# Mutational analysis of a minibinder against a HutD-family protein

The target was a HutD-family protein from Alphaproteobacteria.

Target sequence: MGHIEVLRAADRVAMPWKNGGGITHEIAIFPADAGMDDFLWRLSMAEVAAPGPFSAFSGIDRILAVLDGTLHLSGDTIGDIFITPQSTPCAFPGDAAVIGQPIGGPVLDLNAMVRTGAYRAEMRHLAPSDHRVGAPSAAFVALGPVRCEADGIVETLDRLDCLLLEDVMTISFTGTANALLVRFLPA

Starting binder sequence: MPTPEELLAFRIEALEEIVAQYDDPKAKEILEKLKAASLEDGFEISRELLRYIQEDLYNKDNDKNNYQ

Computed backbone of the complex, before any changes:
Amino acid sequence: MGHIEVLRAADRVAMPWKNGGGITHEIAIFPADAGMDDFLWRLSMAEVAAPGPFSAFSGIDRILAVLDGTLHLSGDTIGDIFITPQSTPCAFPGDAAVIGQPIGGPVLDLNAMVRTGAYRAEMRHLAPSDHRVGAPSAAFVALGPVRCEADGIVETLDRLDCLLLEDVMTISFTGTANALLVRFLPA
Amino acid sequence: MPTPEELLAFRIEALEEIVAQYDDPKAKEILEKLKAASLEDGFEISRELLRYIQEDLYNKDNDKNNYQ
């Protein structure tokens, strides 16, 4: 039996960075009572207004998509990559030394983090259609207004609203916007 | 597609803004070395500065929850 939780963008708690260069909004964390040292996976959005280093997280793998703007990622492992909303999401080790720099204006990004060896994360762009969820835990991230259906439940989402999907096999959506599907796969 | 010169310029721009957040003489010294470097040396010096910032300045703030 599947479970669906609606996670509205307006309900998130903003977590401004100490250096004033951005804001993080946590979307979901697993287990739900986990903190930064013991989560198995975590999904967040960040508003990036200034260049800064990424936090280093030992034993974590990251995958990042840009939802708004252009983000320049630079570092030893990653080289130099420019990520836009049209780019393939970028995977990199959580302990890599990486600088993120917004180019030509602020950036909104989507970050998935997973405990290495416990989970693997994937991000995939979806056009309106019927799709397999393909993972026991997943998040559907609306990139604009959409009408979704999963397990006989219908939800209307605005841009940046999410559905958290647990043991859901398929998701269908209609509307004028695409979505991102984030999969959390047991390793 | 950015040229190598443009890529290095983007790195220098980012590092300059980050270094300005800290009152750290060594970070400023490495930044000035980077800004004076040839293209050939510049990418390695940029990585040296990034490692220094990450390991010696960012970790000293001692609050990973305040950054992405």
């Amino acid at each position: 039996m599947g479970h669906i939780e609606v996670l509205r963008a307006a309900d998130r708690v903003a977590m401004p960075w100490k250096n004033g260069g951005g804001i993080t909004h946590e979307i979901a964390i697993f287990p739900a009572d986990a903190g930064m040292d013991d989560f198995l996976w975590r999904l967040s959005m960040a508003e990036v207004a200034a260049p800064g280093p990424f936090s280093a997280f030992s034993g974590i793998d990251r995958i990042l998509a840009v939802l708004d703007g252009t983000l320049h990622l630079s570092g030893d492992t990653i080289g130099d990559i420019f990520i836009t909303p049209q780019s393939t999401p970028c995977a990199f080790p959580g302990d890599a030394a990486v600088i993120g720099q917004p180019i030509g204006g602020p950036v909104l990004d989507l970050n998935a983090m997973v405990r290495t060896g416990a989970y693997r994360a994937e991000m995939r762009h979806l056009a309106p259609s019927d799709h397999r969820v393909g993972a026991p835990s997943a998040a559907f991230v609306a990139l604009g207004p959409v009408r979704c259906e999963a397990d006989g439940i219908v939800e209307t989402l605005d841009r940046l609203d999410c559905l958290l999907l647990e043991d859901v096999m398929t998701i269908s959506f209609t509307g004028t916007a695409n979505a991102l599907l984030v999969r959390f796969l047991p390793a | 597609m950015p040229t190598p010169e443009e890529l290095l310029a983007f790195r220098i721009e980012a590092l300059e803004e980050i270094v300005a957040q800290y009152d750290d003489p060594k970070a400023k010294e490495i930044l000035e070395k980077l800004k004076a470097a040839s293209l050939e040396d510049g990418f390695e010096i940029s990585r040296e500065l990034l490692r220094y910032i990450q390991e010696d300045l960012y970790n000293k703030d001692n609050d990973k929850n305040n950054y992405q």

All structures and binding effects described here were predicted by computation, and none was measured in a laboratory.

## Trial 1: P2K, A14V, Q21M

Binder P2 rested on target F82, while in helix 1, A14 lay against target P51 and Q101 and Q21 grazed target N19 and P51. On combining P2K, A14V and Q21M, predicted binding suffered severely, and the starting design remained the running best. No reliable complex emerged. Valine may have crowded the site that alanine fitted, but its effect was not isolated.

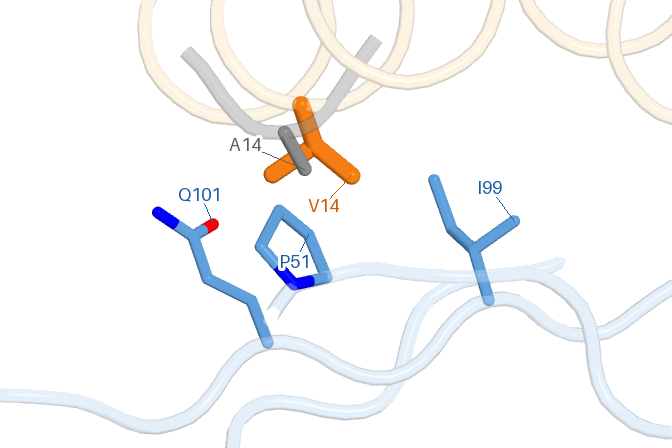
Binder A14V beside target P51, I99 and Q101, with the old side chain gray, the new one orange and target residues blue. Each close-up shows one of several predicted models, with close polar atoms joined by dashes; the description keeps to bonds found in a majority of the models.

## Trial 2: R11M, Q54E, Q68K

Binder R11 formed a salt bridge with target D80, and Q54 hydrogen-bonded to the backbone of target F54. The binder's terminal Q68 lay against target W17, A46 and F54 and hydrogen-bonded to S55, D109 and N111. With R11M, Q54E and Q68K, the binder was expected to bind far less tightly. It could not be placed with confidence, perhaps because several polar anchors had changed at once.

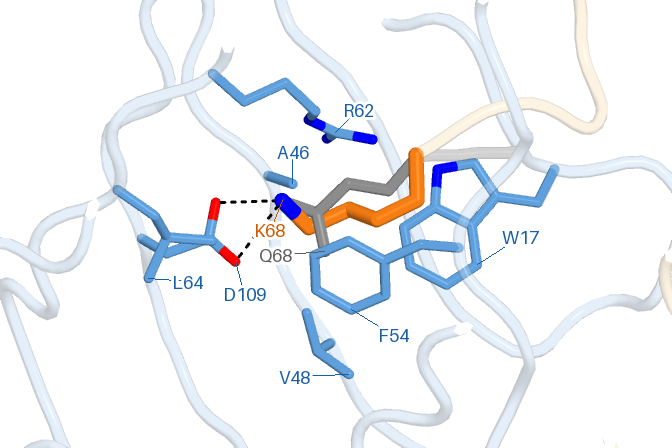
Binder Q68K among target W17, F54, R62 and D109.

## Trial 3: P2Y

P2Y replaced the proline in the binder's N-terminal loop that touched target F82. The variant was predicted to associate more readily and became the running best. Y2 kept the same partner, and its aromatic ring plausibly offered target F82 more packing surface than proline had.

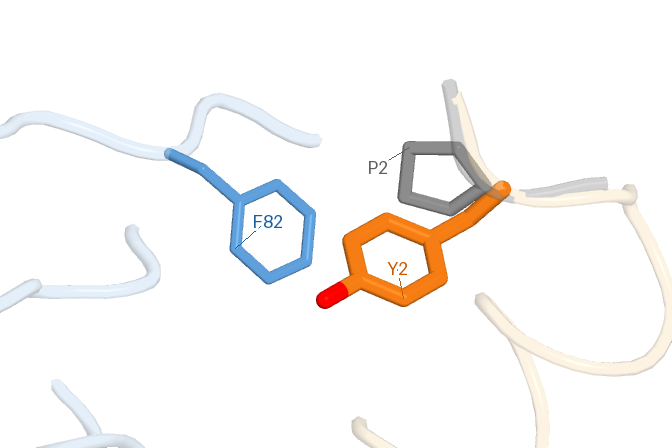
Binder P2Y next to target F82.

## Trial 4: Q21F

In the running best, binder Q21 hydrogen-bonded to target N19. When introduced into this binder, Q21F had little effect on predicted binding and was not retained. F21 lay against target N19, so packing may have compensated for the lost hydrogen bond. Elsewhere, binder E13 gained a hydrogen bond to target Q101, while binder R47 lost its salt bridge with target D76.

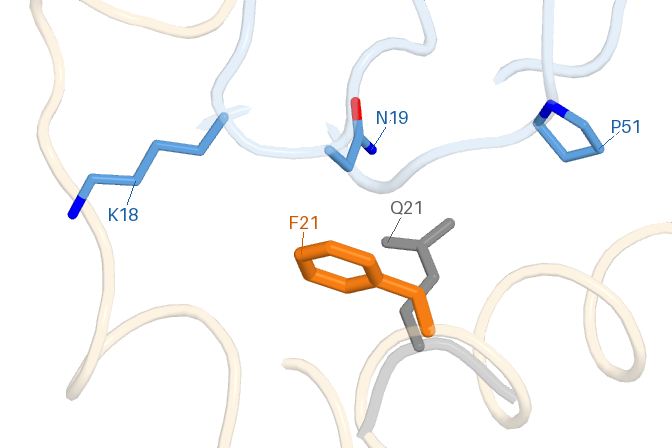
Binder Q21F near target K18, N19 and P51.

## Trial 5: A14F, D63E, Q68R

Binder A14 touched target P51 and Q101. In the binder's tail, D63 formed a salt bridge with target K18, and Q68 hydrogen-bonded to target S55 and D109. For A14F, D63E and Q68R together, modelled binding suffered greatly. No dependable pose was found. Phenylalanine and arginine may have been too bulky for their sites, although no single mutation could be blamed.

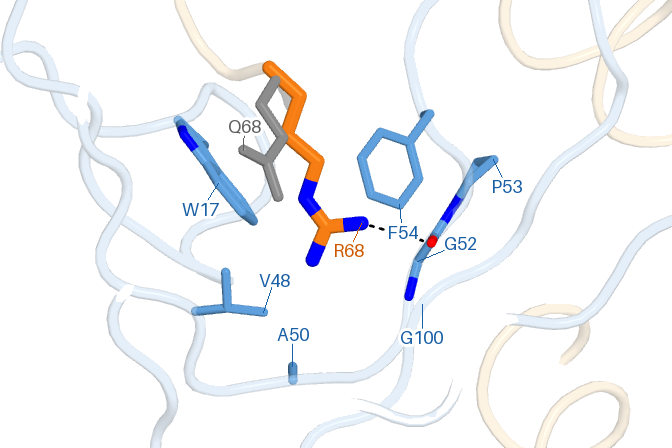
Binder Q68R with target W17, V48, P53 and F54.

## Trial 6: R11Y, Q54E, Y58F

Binder R11 engaged target S74, G79 and D80. On helix 3, Q54 hydrogen-bonded to the target backbone at F54 and A96, and Y58 rested on target P53. With R11Y, Q54E and Y58F, the binder was expected to bind much less tightly. Its position on the target was uncertain. As in trial 2, removing the arginine and adding a glutamate may have been unfavorable near the target's acidic residues.

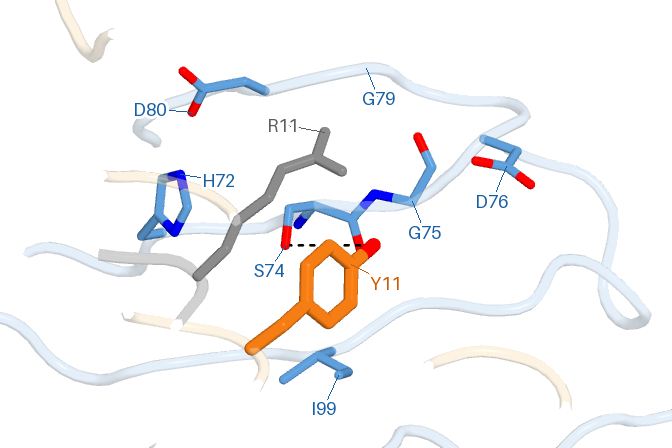
Binder R11Y near target S74, G79 and D80.

## Trial 7: Q21F, Y58Q, D63G

Binder Q21 hydrogen-bonded to target N19, Y58 touched target P53, and D63 paired with target K18. The variant carrying Q21F, Y58Q and D63G was predicted to associate more readily than the running best, and all three mutations were carried forward.

F21 lay against target K18 and N19, Q58 met target A56, and G63 made no lasting contact. Binder L57 also reached target P53. Because Q21F alone had been neutral, the gain probably required at least one of the other mutations, perhaps by letting helix 3 and the tail settle differently.

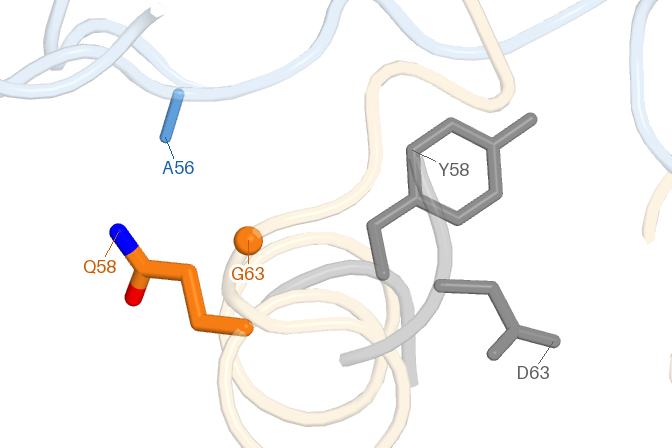
Binder Y58Q and D63G with target A56, the old binder superimposed on the new pose.

## Trial 8: F10M, L50A, I53V

Binder F10, in helix 1, contacted target H72, F82 and I103. In helix 3, L50 touched target G75 and I99, and I53 touched target P53. When introduced together, F10M, L50A and I53V left computed binding about the same and were not kept. M10 and V53 preserved their predecessors' partners, while binder A50 held only target I99. These sites appeared to tolerate other nonpolar side chains.

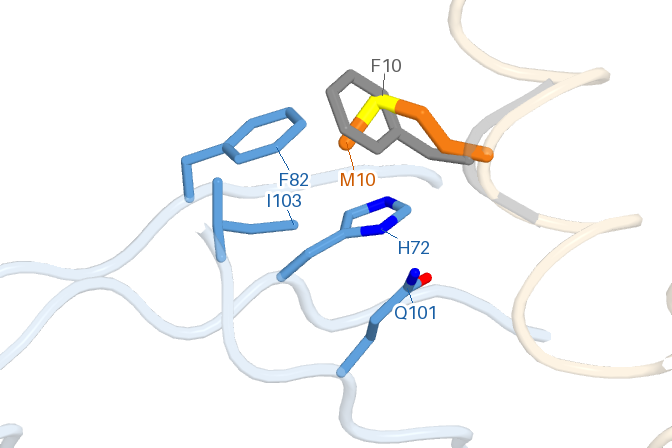
Binder F10M among target H72, F82, Q101 and I103.

## Trial 9: F10R

F10R replaced the binder ring that lay against target H72, F82 and I103. Predicted binding suffered, and the running best was unchanged. R10 hydrogen-bonded to target H72 and still touched I103, but lost F82. Since methionine had been tolerated, this largely hydrophobic patch probably preferred a nonpolar side chain to a charged one, even one offering a hydrogen bond.

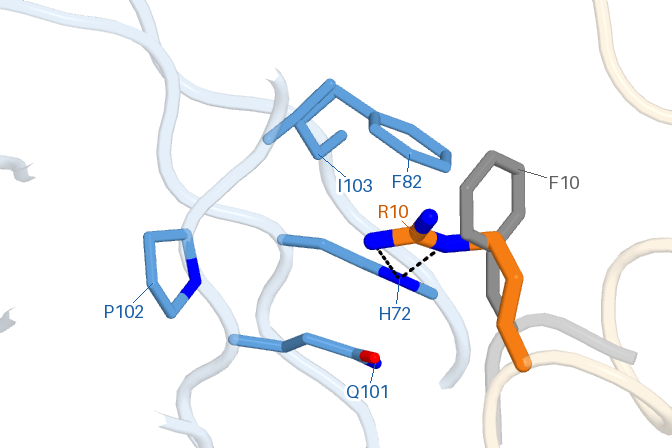
Binder F10R among target H72, F82, Q101 and I103.

## Trial 10: L15K, L50M, Q68M

Binder L15 and L50 both touched target I99, while Q68 contacted target W17, A46 and F54 and hydrogen-bonded to S55, D109 and N111. With L15K, L50M and Q68M, the binder was expected to bind less tightly. K15 and M50 still reached target I99, and M50 added target A97, but M68 kept only target F54. Methionine cannot reproduce an amide's hydrogen bonds, which was a likely cost, though the other mutations may have contributed.

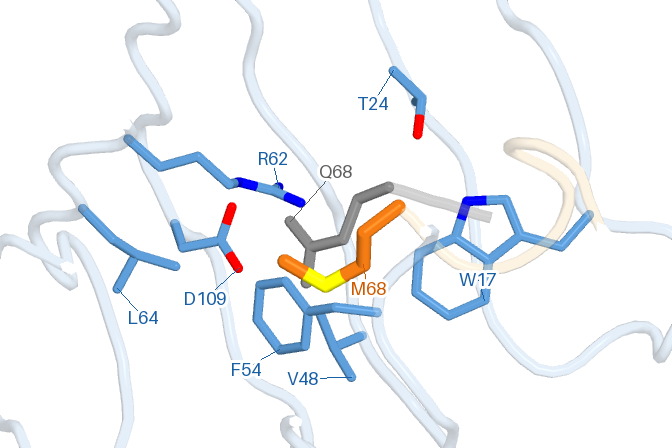
Binder Q68M near target W17, F54 and D109.

## Trial 11: N66W

N66, in the binder's tail, only brushed target P16 and W17. The N66W variant was predicted to associate about as readily as the running best and was not adopted. W66 rested on target K18, but binder Y67 lost contact with target W17 and binder Q68 lost its hydrogen bond to target N111. These changes may have cancelled out.

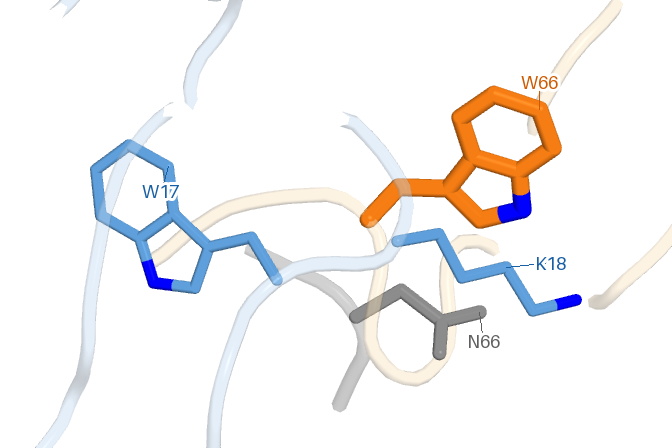
Binder N66W beside target W17 and K18.

## Trial 12: Q54I

Binder Q54 touched target A56 and A97 and hydrogen-bonded to the target backbone at D95 and A96. When introduced alone, Q54I had essentially no effect on modelled binding and was not retained. I54 sat against target P53 and A97, suggesting that nonpolar packing could stand in for the glutamine's hydrogen bonds.

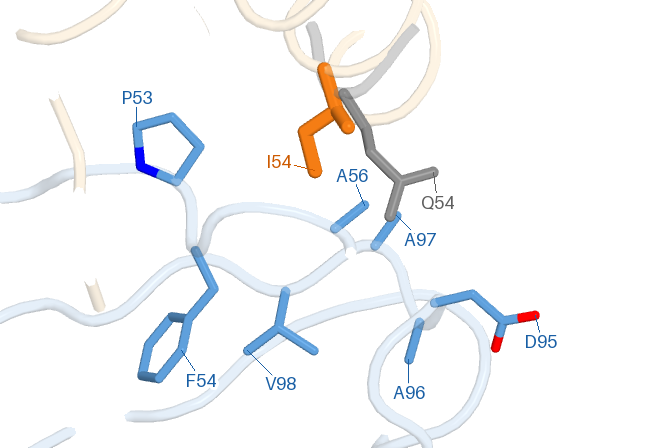
Binder Q54I near target P53, A56, D95, A96 and A97.

## Trial 13: L15Q, R47K, Q54V

Binder L15 touched target I99, R47 in helix 3 touched target D76, and Q54 engaged target A56 and D95 through A97. On combining L15Q, R47K and Q54V, predicted binding improved, and the variant became the running best.

Q15 scarcely reached target I99, K47 stayed against target D76, and V54 rested on target A97. Binder L50 gained contact with target S74, but binder I18 and L57 lost target P53. These contacts did not clearly explain the gain, and no mutation could be credited individually.

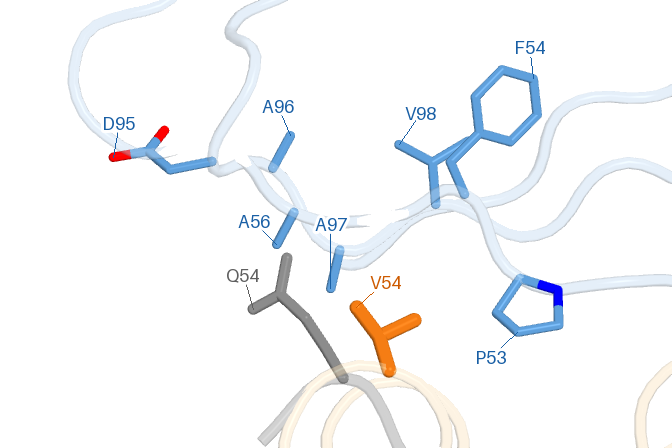
Binder Q54V near target A56, D95, A96 and A97.

## Trial 14: F10N, R11Q, I53W

Binder F10 lay against target F82 and I103, and I53 against target P53 and I99. Binder R11 paired with target D80 and hydrogen-bonded to the target backbone at G75 and G79. With F10N, R11Q and I53W, the binder was expected to bind far less tightly. No trustworthy complex resulted. Lost hydrophobic packing, a lost salt bridge and crowding by tryptophan were all plausible causes.

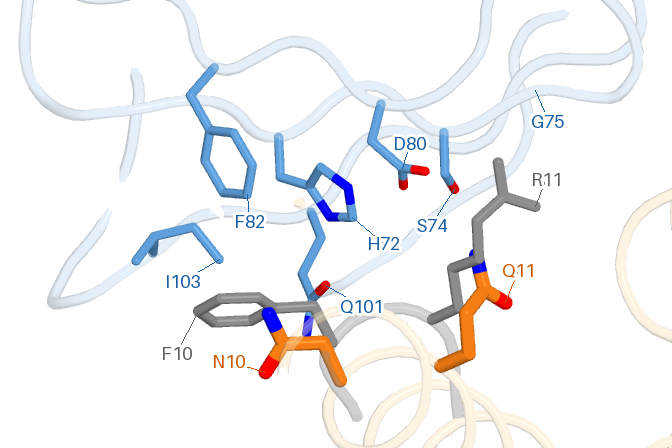
Binder R11Q and F10N near target S74, D80, F82 and I103, the variant superimposed on the earlier design's pose.

## Trial 15: A14T, N66Y, Q68G

Binder A14 touched target P51 and Q101, N66 engaged target M15, P16, W17 and T24, and Q68 contacted target A46, F54, S55 and D109. The variant carrying A14T, N66Y and Q68G was predicted to associate far less readily than the running best. Y66 kept backbone hydrogen bonds to target W17 and T24, but T14 and G68 made only glancing contacts. Emptying the glutamine's site probably contributed, and threonine may have fitted poorly.

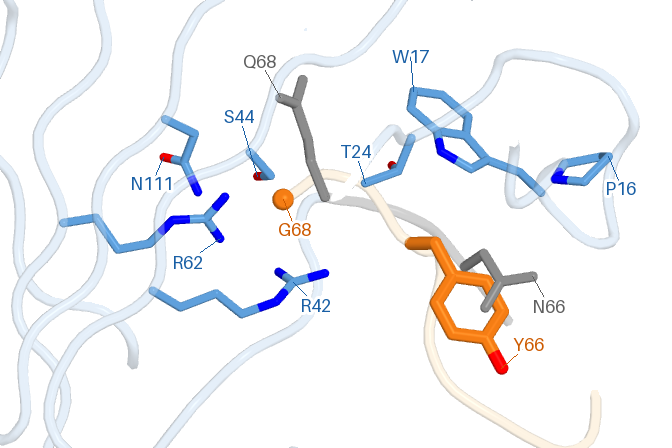
Binder Q68G and N66Y with target P16, W17, T24, R62 and N111.

## Final design and interface preferences

The best design came from trial 13 and carried P2Y, L15Q, Q21F, R47K, Q54V, Y58Q and D63G. It was predicted to bind far better than the starting design, with a confidently modelled interface.

Final binder sequence: MYTPEELLAFRIEAQEEIVAFYDDPKAKEILEKLKAASLEDGFEISKELLRYIVEDLQNKDNGKNNYQ

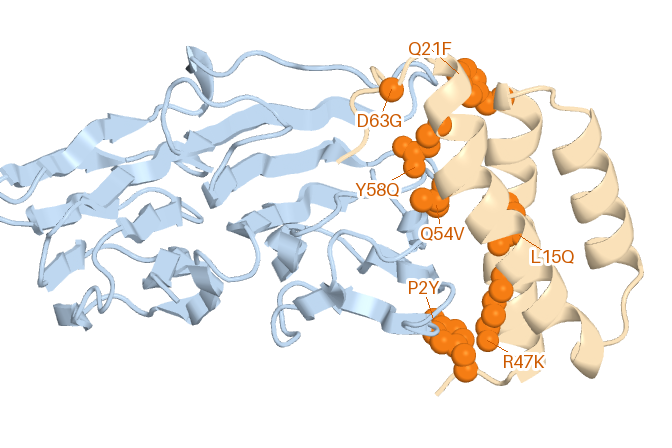
The final complex, with the target pale blue, the binder pale orange and side chains differing from the start as orange spheres.

The predictions favored tyrosine over proline at binder position 2, against target F82, and a nonpolar residue at position 10, against target F82 and I103. They also favored keeping arginine at 11 for target D80, a small alanine at 14 against target P51 and Q101, and glutamine at 68 to combine packing against target F54 with a hydrogen bond to D109. Every variant altering one of those three positions lost predicted binding, although each carried other mutations too.

On helix 3, modest nonpolar side chains at binder positions 50, 53 and 54 suited the surface formed by target P53, A97 and I99, while basic residues at 47 and 51 faced target D76. Binder F21, Q58 and G63 were favored as a group. The predictions argued directly against arginine at position 10 and, less conclusively, against enlarging position 14, placing glutamate at 54, or giving up binder R11 or Q68.